Redesigning a helical minibinder against FlgC

The binder covered a mostly helical surface of FlgC, a flagellar protein from Alphaproteobacteria, where nonpolar side chains lie among asparagines, serines and charged residues. The 73-residue minibinder laid two helices across it. The structures and binding effects described here were all computed, and none was measured.

Target sequence: MNGISTSLSGLLAASTRANTAANNIVNAYNTSFPLGGDTSTAALRSTRAYVPQKVINSSGRNGGVIATKVPVNPASFSLYSPNDPASNSNGFVDIPNVDPAIEFSELIKAKQAYKTNAAVIRTLSETEETALDIIK

Starting binder: HDDFEEIPRILFEPRAENRKLYREIARKYDRTDDRGDPTGDWRDFIRYFAEELDELDDLMLELYEFLKRERDR

Computed backbone of the complex, before any changes:
């Protein structure tokens, strides 16, 4: 298996993990109207809640990495926030299930994985210049 | 050879998304808003998170530019 191809899969997996963490942070306070059984017109018009994602890595048979995004469960928690425009008559909203410490840790891990794979690609490109010409 | 030709294109889309998310996070850091926006601790956290994301963006750009130069040799 091509070493550049393996490291490229690692770069893509790291990028997916970083973007997922960042997207969760961007949406961490995007509150929404609680929809538990409510069929009112207000509930029907409500913006749908953000569903946080988490990334699961798996090894490919050839040493590569496959990053898969899966929804976080539960997607949201109930929060008392009566001044929020999305609150129901009892003053409650749904807030996305995003743990900031976990998202920060995910970004740090993604950055480290990116650096590692980038270093491999740089080394292979520098030491296999003639081999890369032949590949094309 | 197809892998090497594809690398700049494959990196471009994730970097563009990374830049968009960085700008959205930076905007939230600068807001003063009563609607349950982060406390001072949360503001510091978002700033550190955005700094790490910006550093990752630099790594992506550096690798992208390196590979373009190697391809163009």
């Amino acid at each position: 298996m091509n070493g550049i191809s393996t490291s490229l899969s690692g770069l893509l997996a790291a990028s997916t993990r970083a973007n997922t963490a960042a997207n969760n942070i961007v949406n961490a306070y995007n509150t929404s109207f609680p929809l538990g059984g409510d069929t009112s017109t207000a509930a029907l018009r409500s913006t749908r809640a953000y569903v946080p994602q988490k990334v699961i890595n798996s090894s490919g048979r050839n040493g590569g990495v496959i990053a898969t995004k899966v929804p976080v469960n539960p997607a949201s928690f109930s929060l008392y926030s009566p001044n929020d425009p999305a609150s129901n008559s009892n003053g409650f909203v749904d807030i996305p299930n995003v743990d900031p410490a976990i998202e920060f840790s995910e970004l740090i891990k993604a950055k480290q994985a990116y650096k590692t794979n980038a270093a491999v690609i740089r080394t292979l490109s520098e030491t296999e210049e003639t081999a890369l010409d032949i590949i094309k | 050879h197809d892998d090497f030709e594809e690398i700049p294109r494959i990196l471009f889309e994730p970097r563009a998304e990374n830049r968009k998310l960085y700008r959205e996070i930076a905007r939230k850091y600068d807001r003063t808003d009563d609607r349950g926006d982060p406390t001072g601790d949360w503001r510091d956290f978002i700033r550190y998170f955005a700094e790490e994301l910006d550093e990752l963006d630099d790594l992506m750009l550096e690798l992208y530019e390196f590979l373009k130069r190697e391809r163009d040799r």

The first design made the change F49A. Phe49, in the binder's second helix, had lain against the target's Ala21, Ala22, Ile25, Glu103, Phe104 and Leu107. Predicted affinity rose, and the change was kept. Ala49 reached only target Ile25, while binder Trp42 gained a hydrogen bond to that residue's backbone. The phenyl ring may have been too bulky to let its neighbors settle.

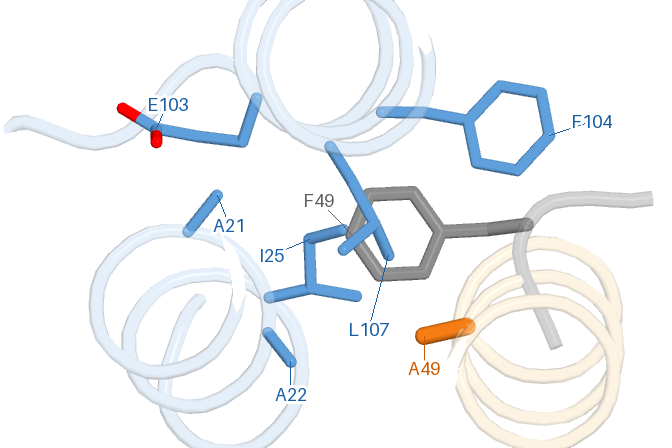
F49A near target Ala22, Ile25, Phe104 and Leu107, with the old side chain gray, the new one orange and target residues blue, as in all close-ups. Each close-up shows one of several predicted models, with close polar atoms joined by dashes; the description keeps to bonds found in a majority of the models.

E52R replaced a second-helix glutamate that touched the target's Phe104 and Leu107 and formed a salt bridge with its Lys111. The design ranked far worse, with no reliable binding pose. Reversing the charge probably turned attraction to the lysine into repulsion.

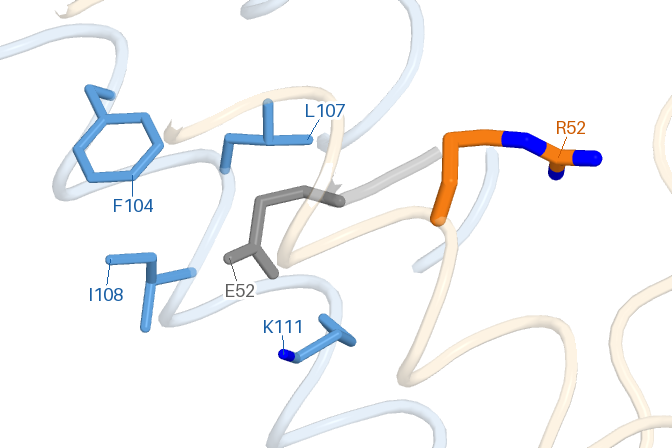
E52R overlaid on the earlier pose, with target Phe104, Leu107, Ile108 and Lys111.

Next came E6Y+M60A. Binder Glu6 had only grazed target Ile135, whereas Met60 rested on target Tyr114. Predicted affinity fell sharply, and the complex could not be modelled with confidence. Losing the methionine's nonpolar contact is a plausible cause, but the two changes were not separated.

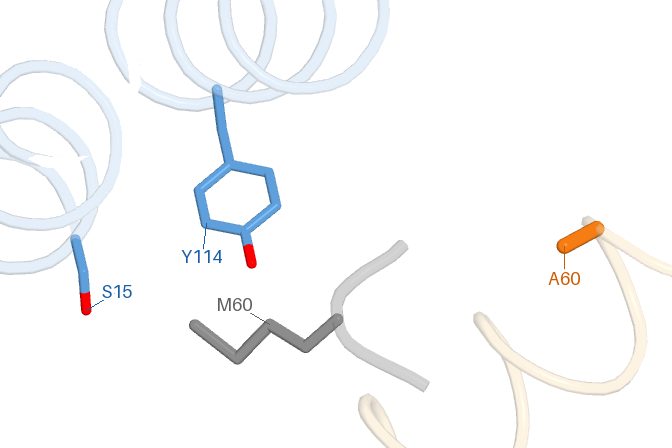
M60A overlaid on the earlier pose, with target Ser15 and Tyr114.

L21R altered a first-helix leucine lying across the target's Asn19, Ala22 and Asn23. This was predicted to bind far worse, and its placement was uncertain. A long, charged side chain may be hard to accommodate so close to the target helix.

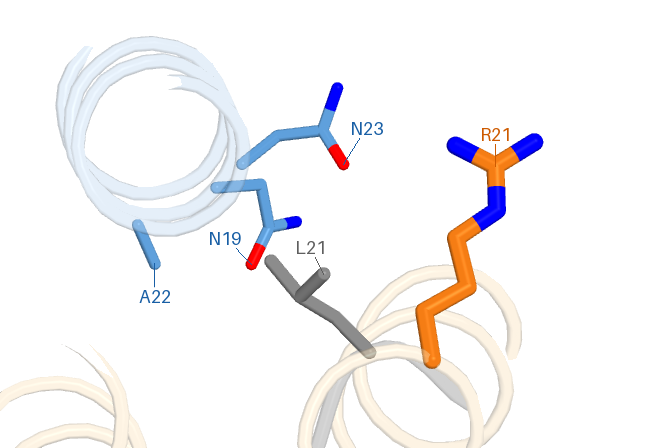
L21R overlaid on the earlier pose, with target Asn19, Ala22 and Asn23.

F66W+E70Q+R71I changed the end of the binder's second helix. Phe66 had contacted the target's Arg122, Ser125 and Glu126, while Glu70 and Arg71 just brushed its Ser125 and Leu132, respectively. The design ranked far worse and gave no dependable pose. Tryptophan may have been too large, though the other changes could have contributed.

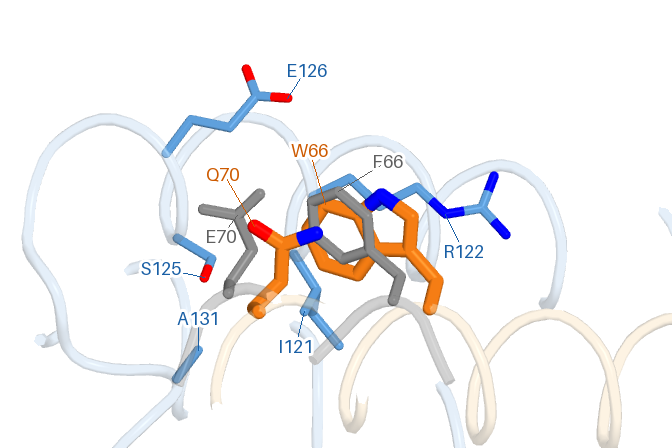
F66W and E70Q with target Ile121, Arg122, Ser125 and Glu126.

In E17Y, the outgoing first-helix glutamate had made only slight contact with target Asn19. Predicted affinity dropped steeply, and no convincing pose emerged. So faint a contact does not explain the loss, although the ring may have lacked room.

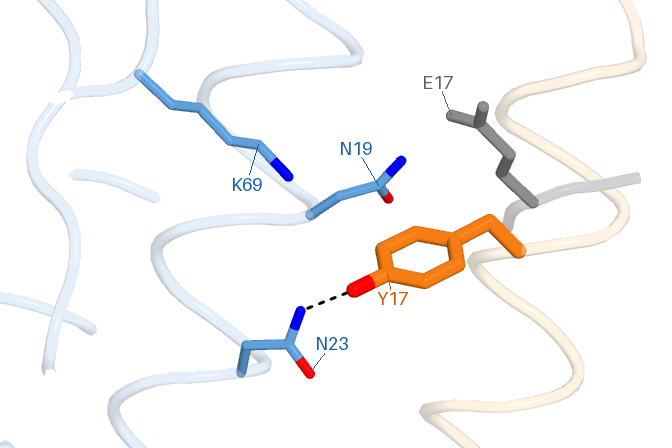
E17Y with target Asn19, Asn23 and Lys69.

L56D changed a second-helix leucine that leaned on target Tyr114. The binder was predicted to bind far worse and could not be placed reliably. Aspartate is short, charged and costly to bury, so it likely made a poor partner for the aromatic ring.

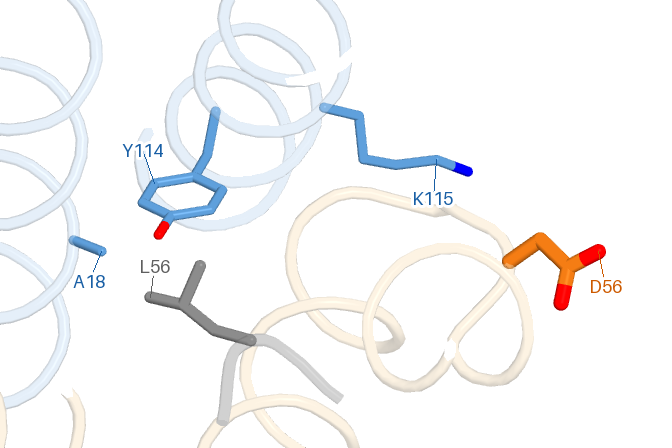
L56D overlaid on the earlier pose, with target Ala18, Tyr114 and Lys115.

R9E+F45L+F66L followed. Binder Arg9 had no lasting target contact, Phe45 sat on the target's Pro100, Ala101 and Phe104, and Phe66 on its Arg122, Ser125 and Glu126. The combination ranked far worse. Leu45 lost target Ala101, Leu66 retained only target Arg122, and binder Glu70 came near the like-charged target Glu129. Thinner packing and repulsion may both have mattered.

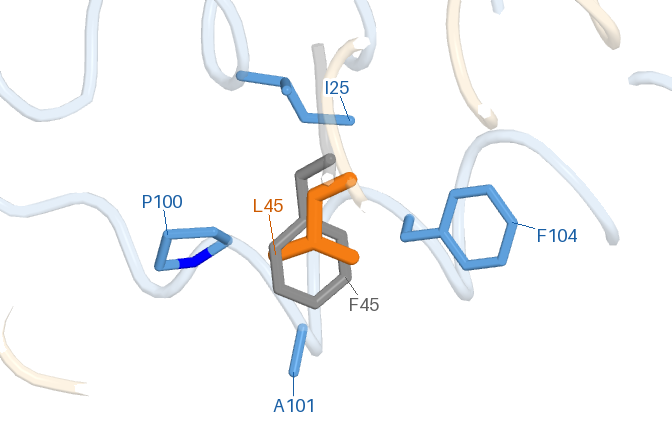
F45L with target Ile25, Pro100, Ala101 and Phe104.

D37A+E70T+R71L involved peripheral binder residues: Asp37, in a loop, skimmed target Tyr29, while Glu70 and Arg71 skimmed target Ser125 and Leu132. Predicted affinity fell a long way. Thr70 met target Glu129, but Ala37 and Leu71 made no consistent contact, and binder Trp42 lost its hydrogen bond. That suggests an indirect disturbance, which the local contacts do not explain.

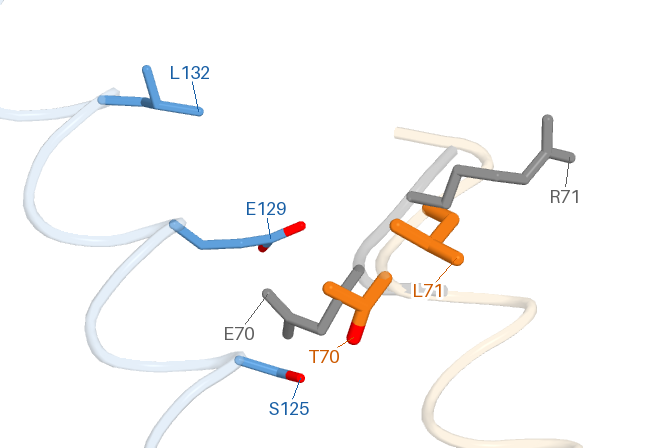
R71L and E70T with target Ser125, Glu129 and Leu132.

The next design was E6K+F45H+I46L. Binder Glu6 had grazed target Ile135, Phe45 covered the target's Pro100, Ala101 and Phe104, and Ile46 lightly touched its Ile25 and Val26. It ranked better, and all three changes were carried forward. Lys6 had no stable contact, His45 kept only target Pro100, and Leu46 behaved much like isoleucine. Elsewhere, binder Phe4 and Glu17 gained packing on target Ile135 and Asn19. These contacts do not single out a cause.

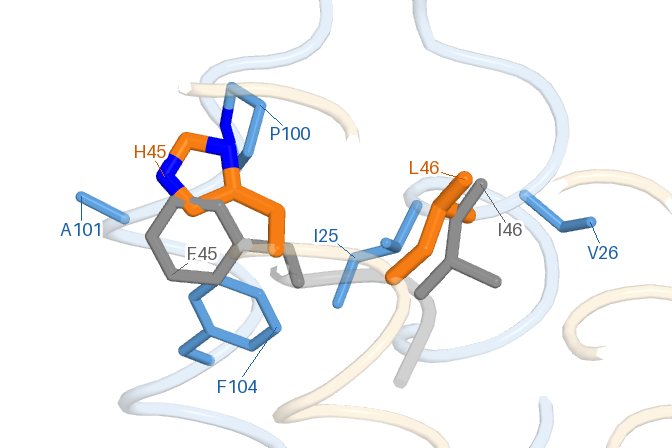
F45H and I46L with target Ile25, Val26, Pro100, Ala101 and Phe104.

H45Y+Y48G changed the binder's new histidine, on target Pro100, along with a tyrosine that lay against target Phe104. Predicted affinity rose, making this the best design so far. Tyr45 spanned the target's Pro100, Ala101 and Phe104, while Gly48 hardly reached Phe104. A larger ring at 45 may cover this nonpolar patch well enough to make the one at 48 unnecessary, but neither change was tried alone.

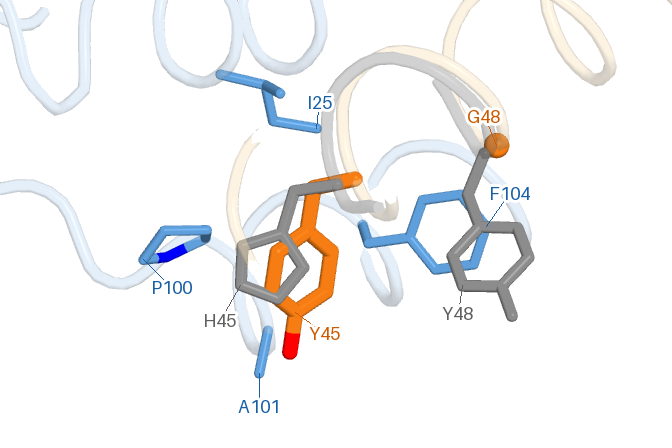
H45Y and Y48G with target Ile25, Pro100, Ala101 and Phe104.

L56I returned to the binder leucine on target Tyr114. The design ranked about the same and was not kept. Ile56 packed against target Lys111 instead. Given the aspartate result, nonpolar character seemed to matter more here than exact shape.

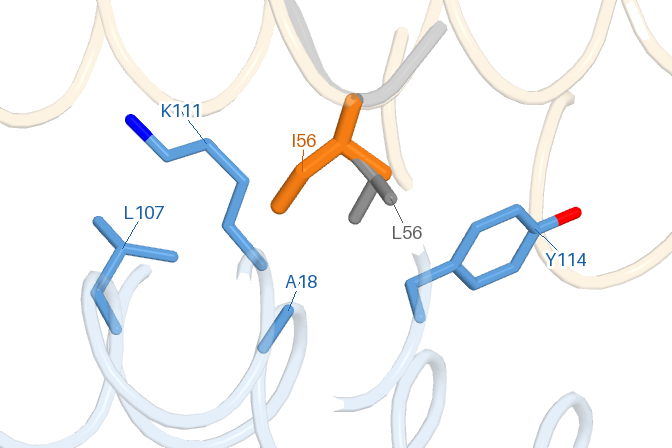
L56I with target Ala18, Leu107, Lys111 and Tyr114.

In K28L+E52W+E70Y, binder Lys28 had touched target Val26 and hydrogen-bonded to target Asn30. Glu52 had its salt bridge to target Lys111 amid nonpolar contacts, and Glu70 lay near target Glu129. This design was predicted to bind far worse, without a trustworthy pose. Neither leucine nor tryptophan could reproduce the charged partner it replaced, which may explain the loss, though no single change can be blamed.

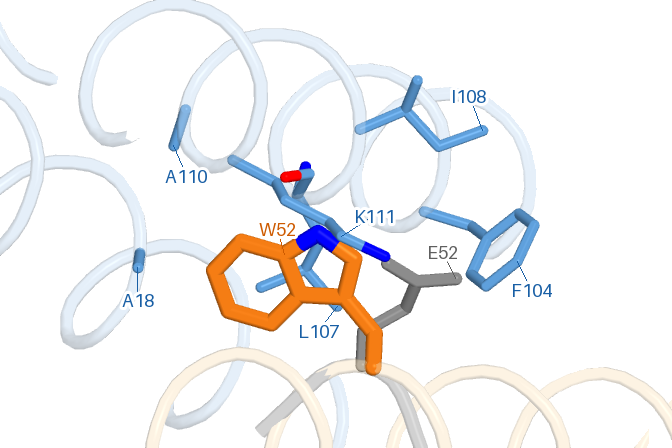
E52W with target Phe104, Leu107, Ile108 and Lys111.

F4Y added a hydroxyl near the binder's N-terminus, where Phe4 had just reached target Met1. Predicted affinity was essentially unchanged, and phenylalanine stayed. Tyr4 made no persistent contact, consistent with a position at the fringe of the interface.

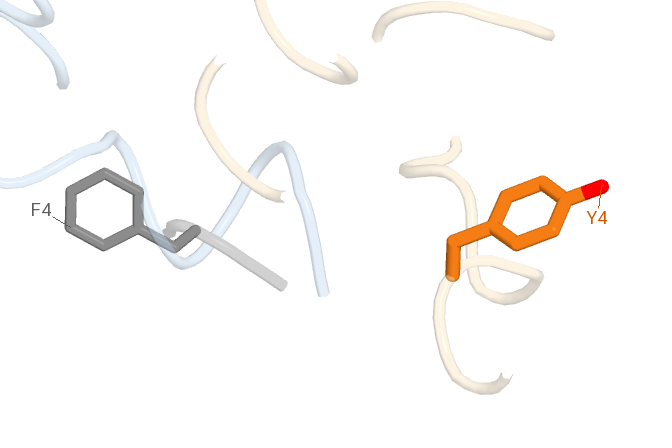
F4Y with the old binder overlaid on the new pose and no target residue close enough to draw.

W42Y changed a second-helix tryptophan that hydrogen-bonded to the backbone of target Ile25 and touched target Val26 and Tyr29. The design was predicted to bind better and became the best so far. Tyr42 hydrogen-bonded to the backbone of both Ile25 and Val26 and packed on Ile25 and Tyr29. Its smaller ring and hydroxyl probably suited the exposed backbone at the end of this target helix.

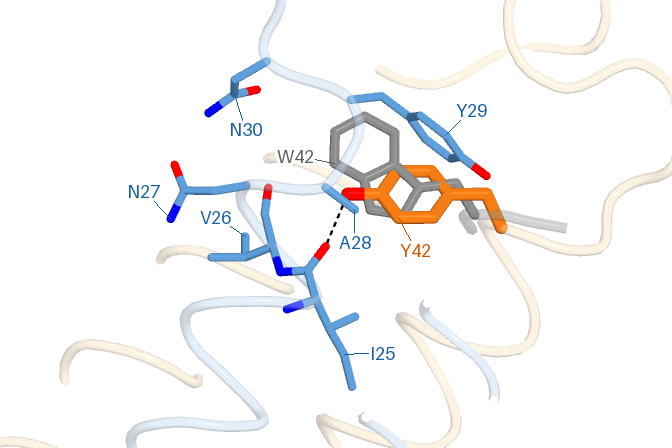
W42Y with target Ile25, Val26, Asn27, Tyr29 and Asn30.

L21A shortened the binder leucine over the target's Asn19, Ala22 and Asn23. It ranked about level with the best design so far and was not adopted. Ala21 only grazed those residues, so the leucine's packing appeared dispensable, and the earlier arginine probably suffered from its own bulk or charge.

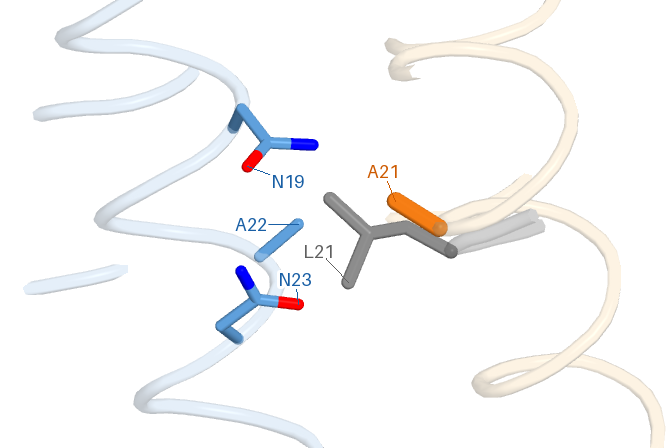
L21A with target Asn19, Ala22 and Asn23.

The best design overall carried E6K+W42Y+F45Y+I46L+Y48G+F49A. It ranked far better than the starting binder and had a confidently predicted interface.

Final binder: HDDFEKIPRILFEPRAENRKLYREIARKYDRTDDRGDPTGDYRDYLRGAAEELDELDDLMLELYEFLKRERDR

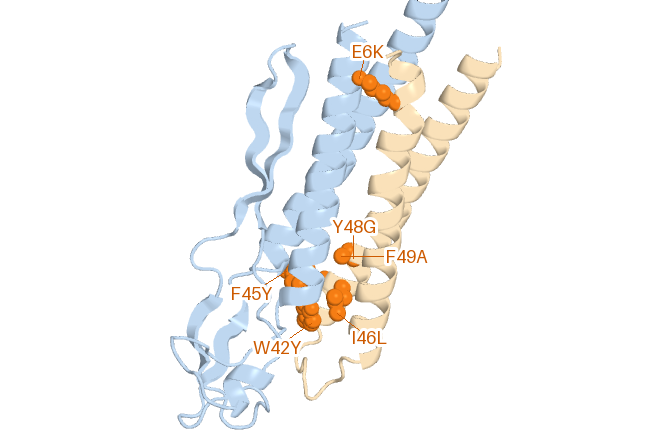
The whole final complex, with the target pale blue, the binder pale orange and side chains that differ from the start as orange spheres.

For this target, the predictions favor a binder with tyrosine at 42 to hydrogen-bond with the backbone of target Ile25 and Val26, and a small residue at 49. They favor Tyr45 over the target's Pro100, Ala101 and Phe104, at least together with Gly48. Binder position 52 is best left as glutamate, joining Glu55 at target Lys111, and position 56 should be nonpolar, with leucine or isoleucine serving equally.

Binder Lys28 by target Asn30, Met60 on target Tyr114 and Phe66 by target Arg122 look worth keeping, although they were changed only in combinations. Binder position 21 accepts leucine or alanine. The predictions argue against arginine at 21 or 52, aspartate at 56 and tyrosine at 17, and against assuming that a residue with little contact is free to change.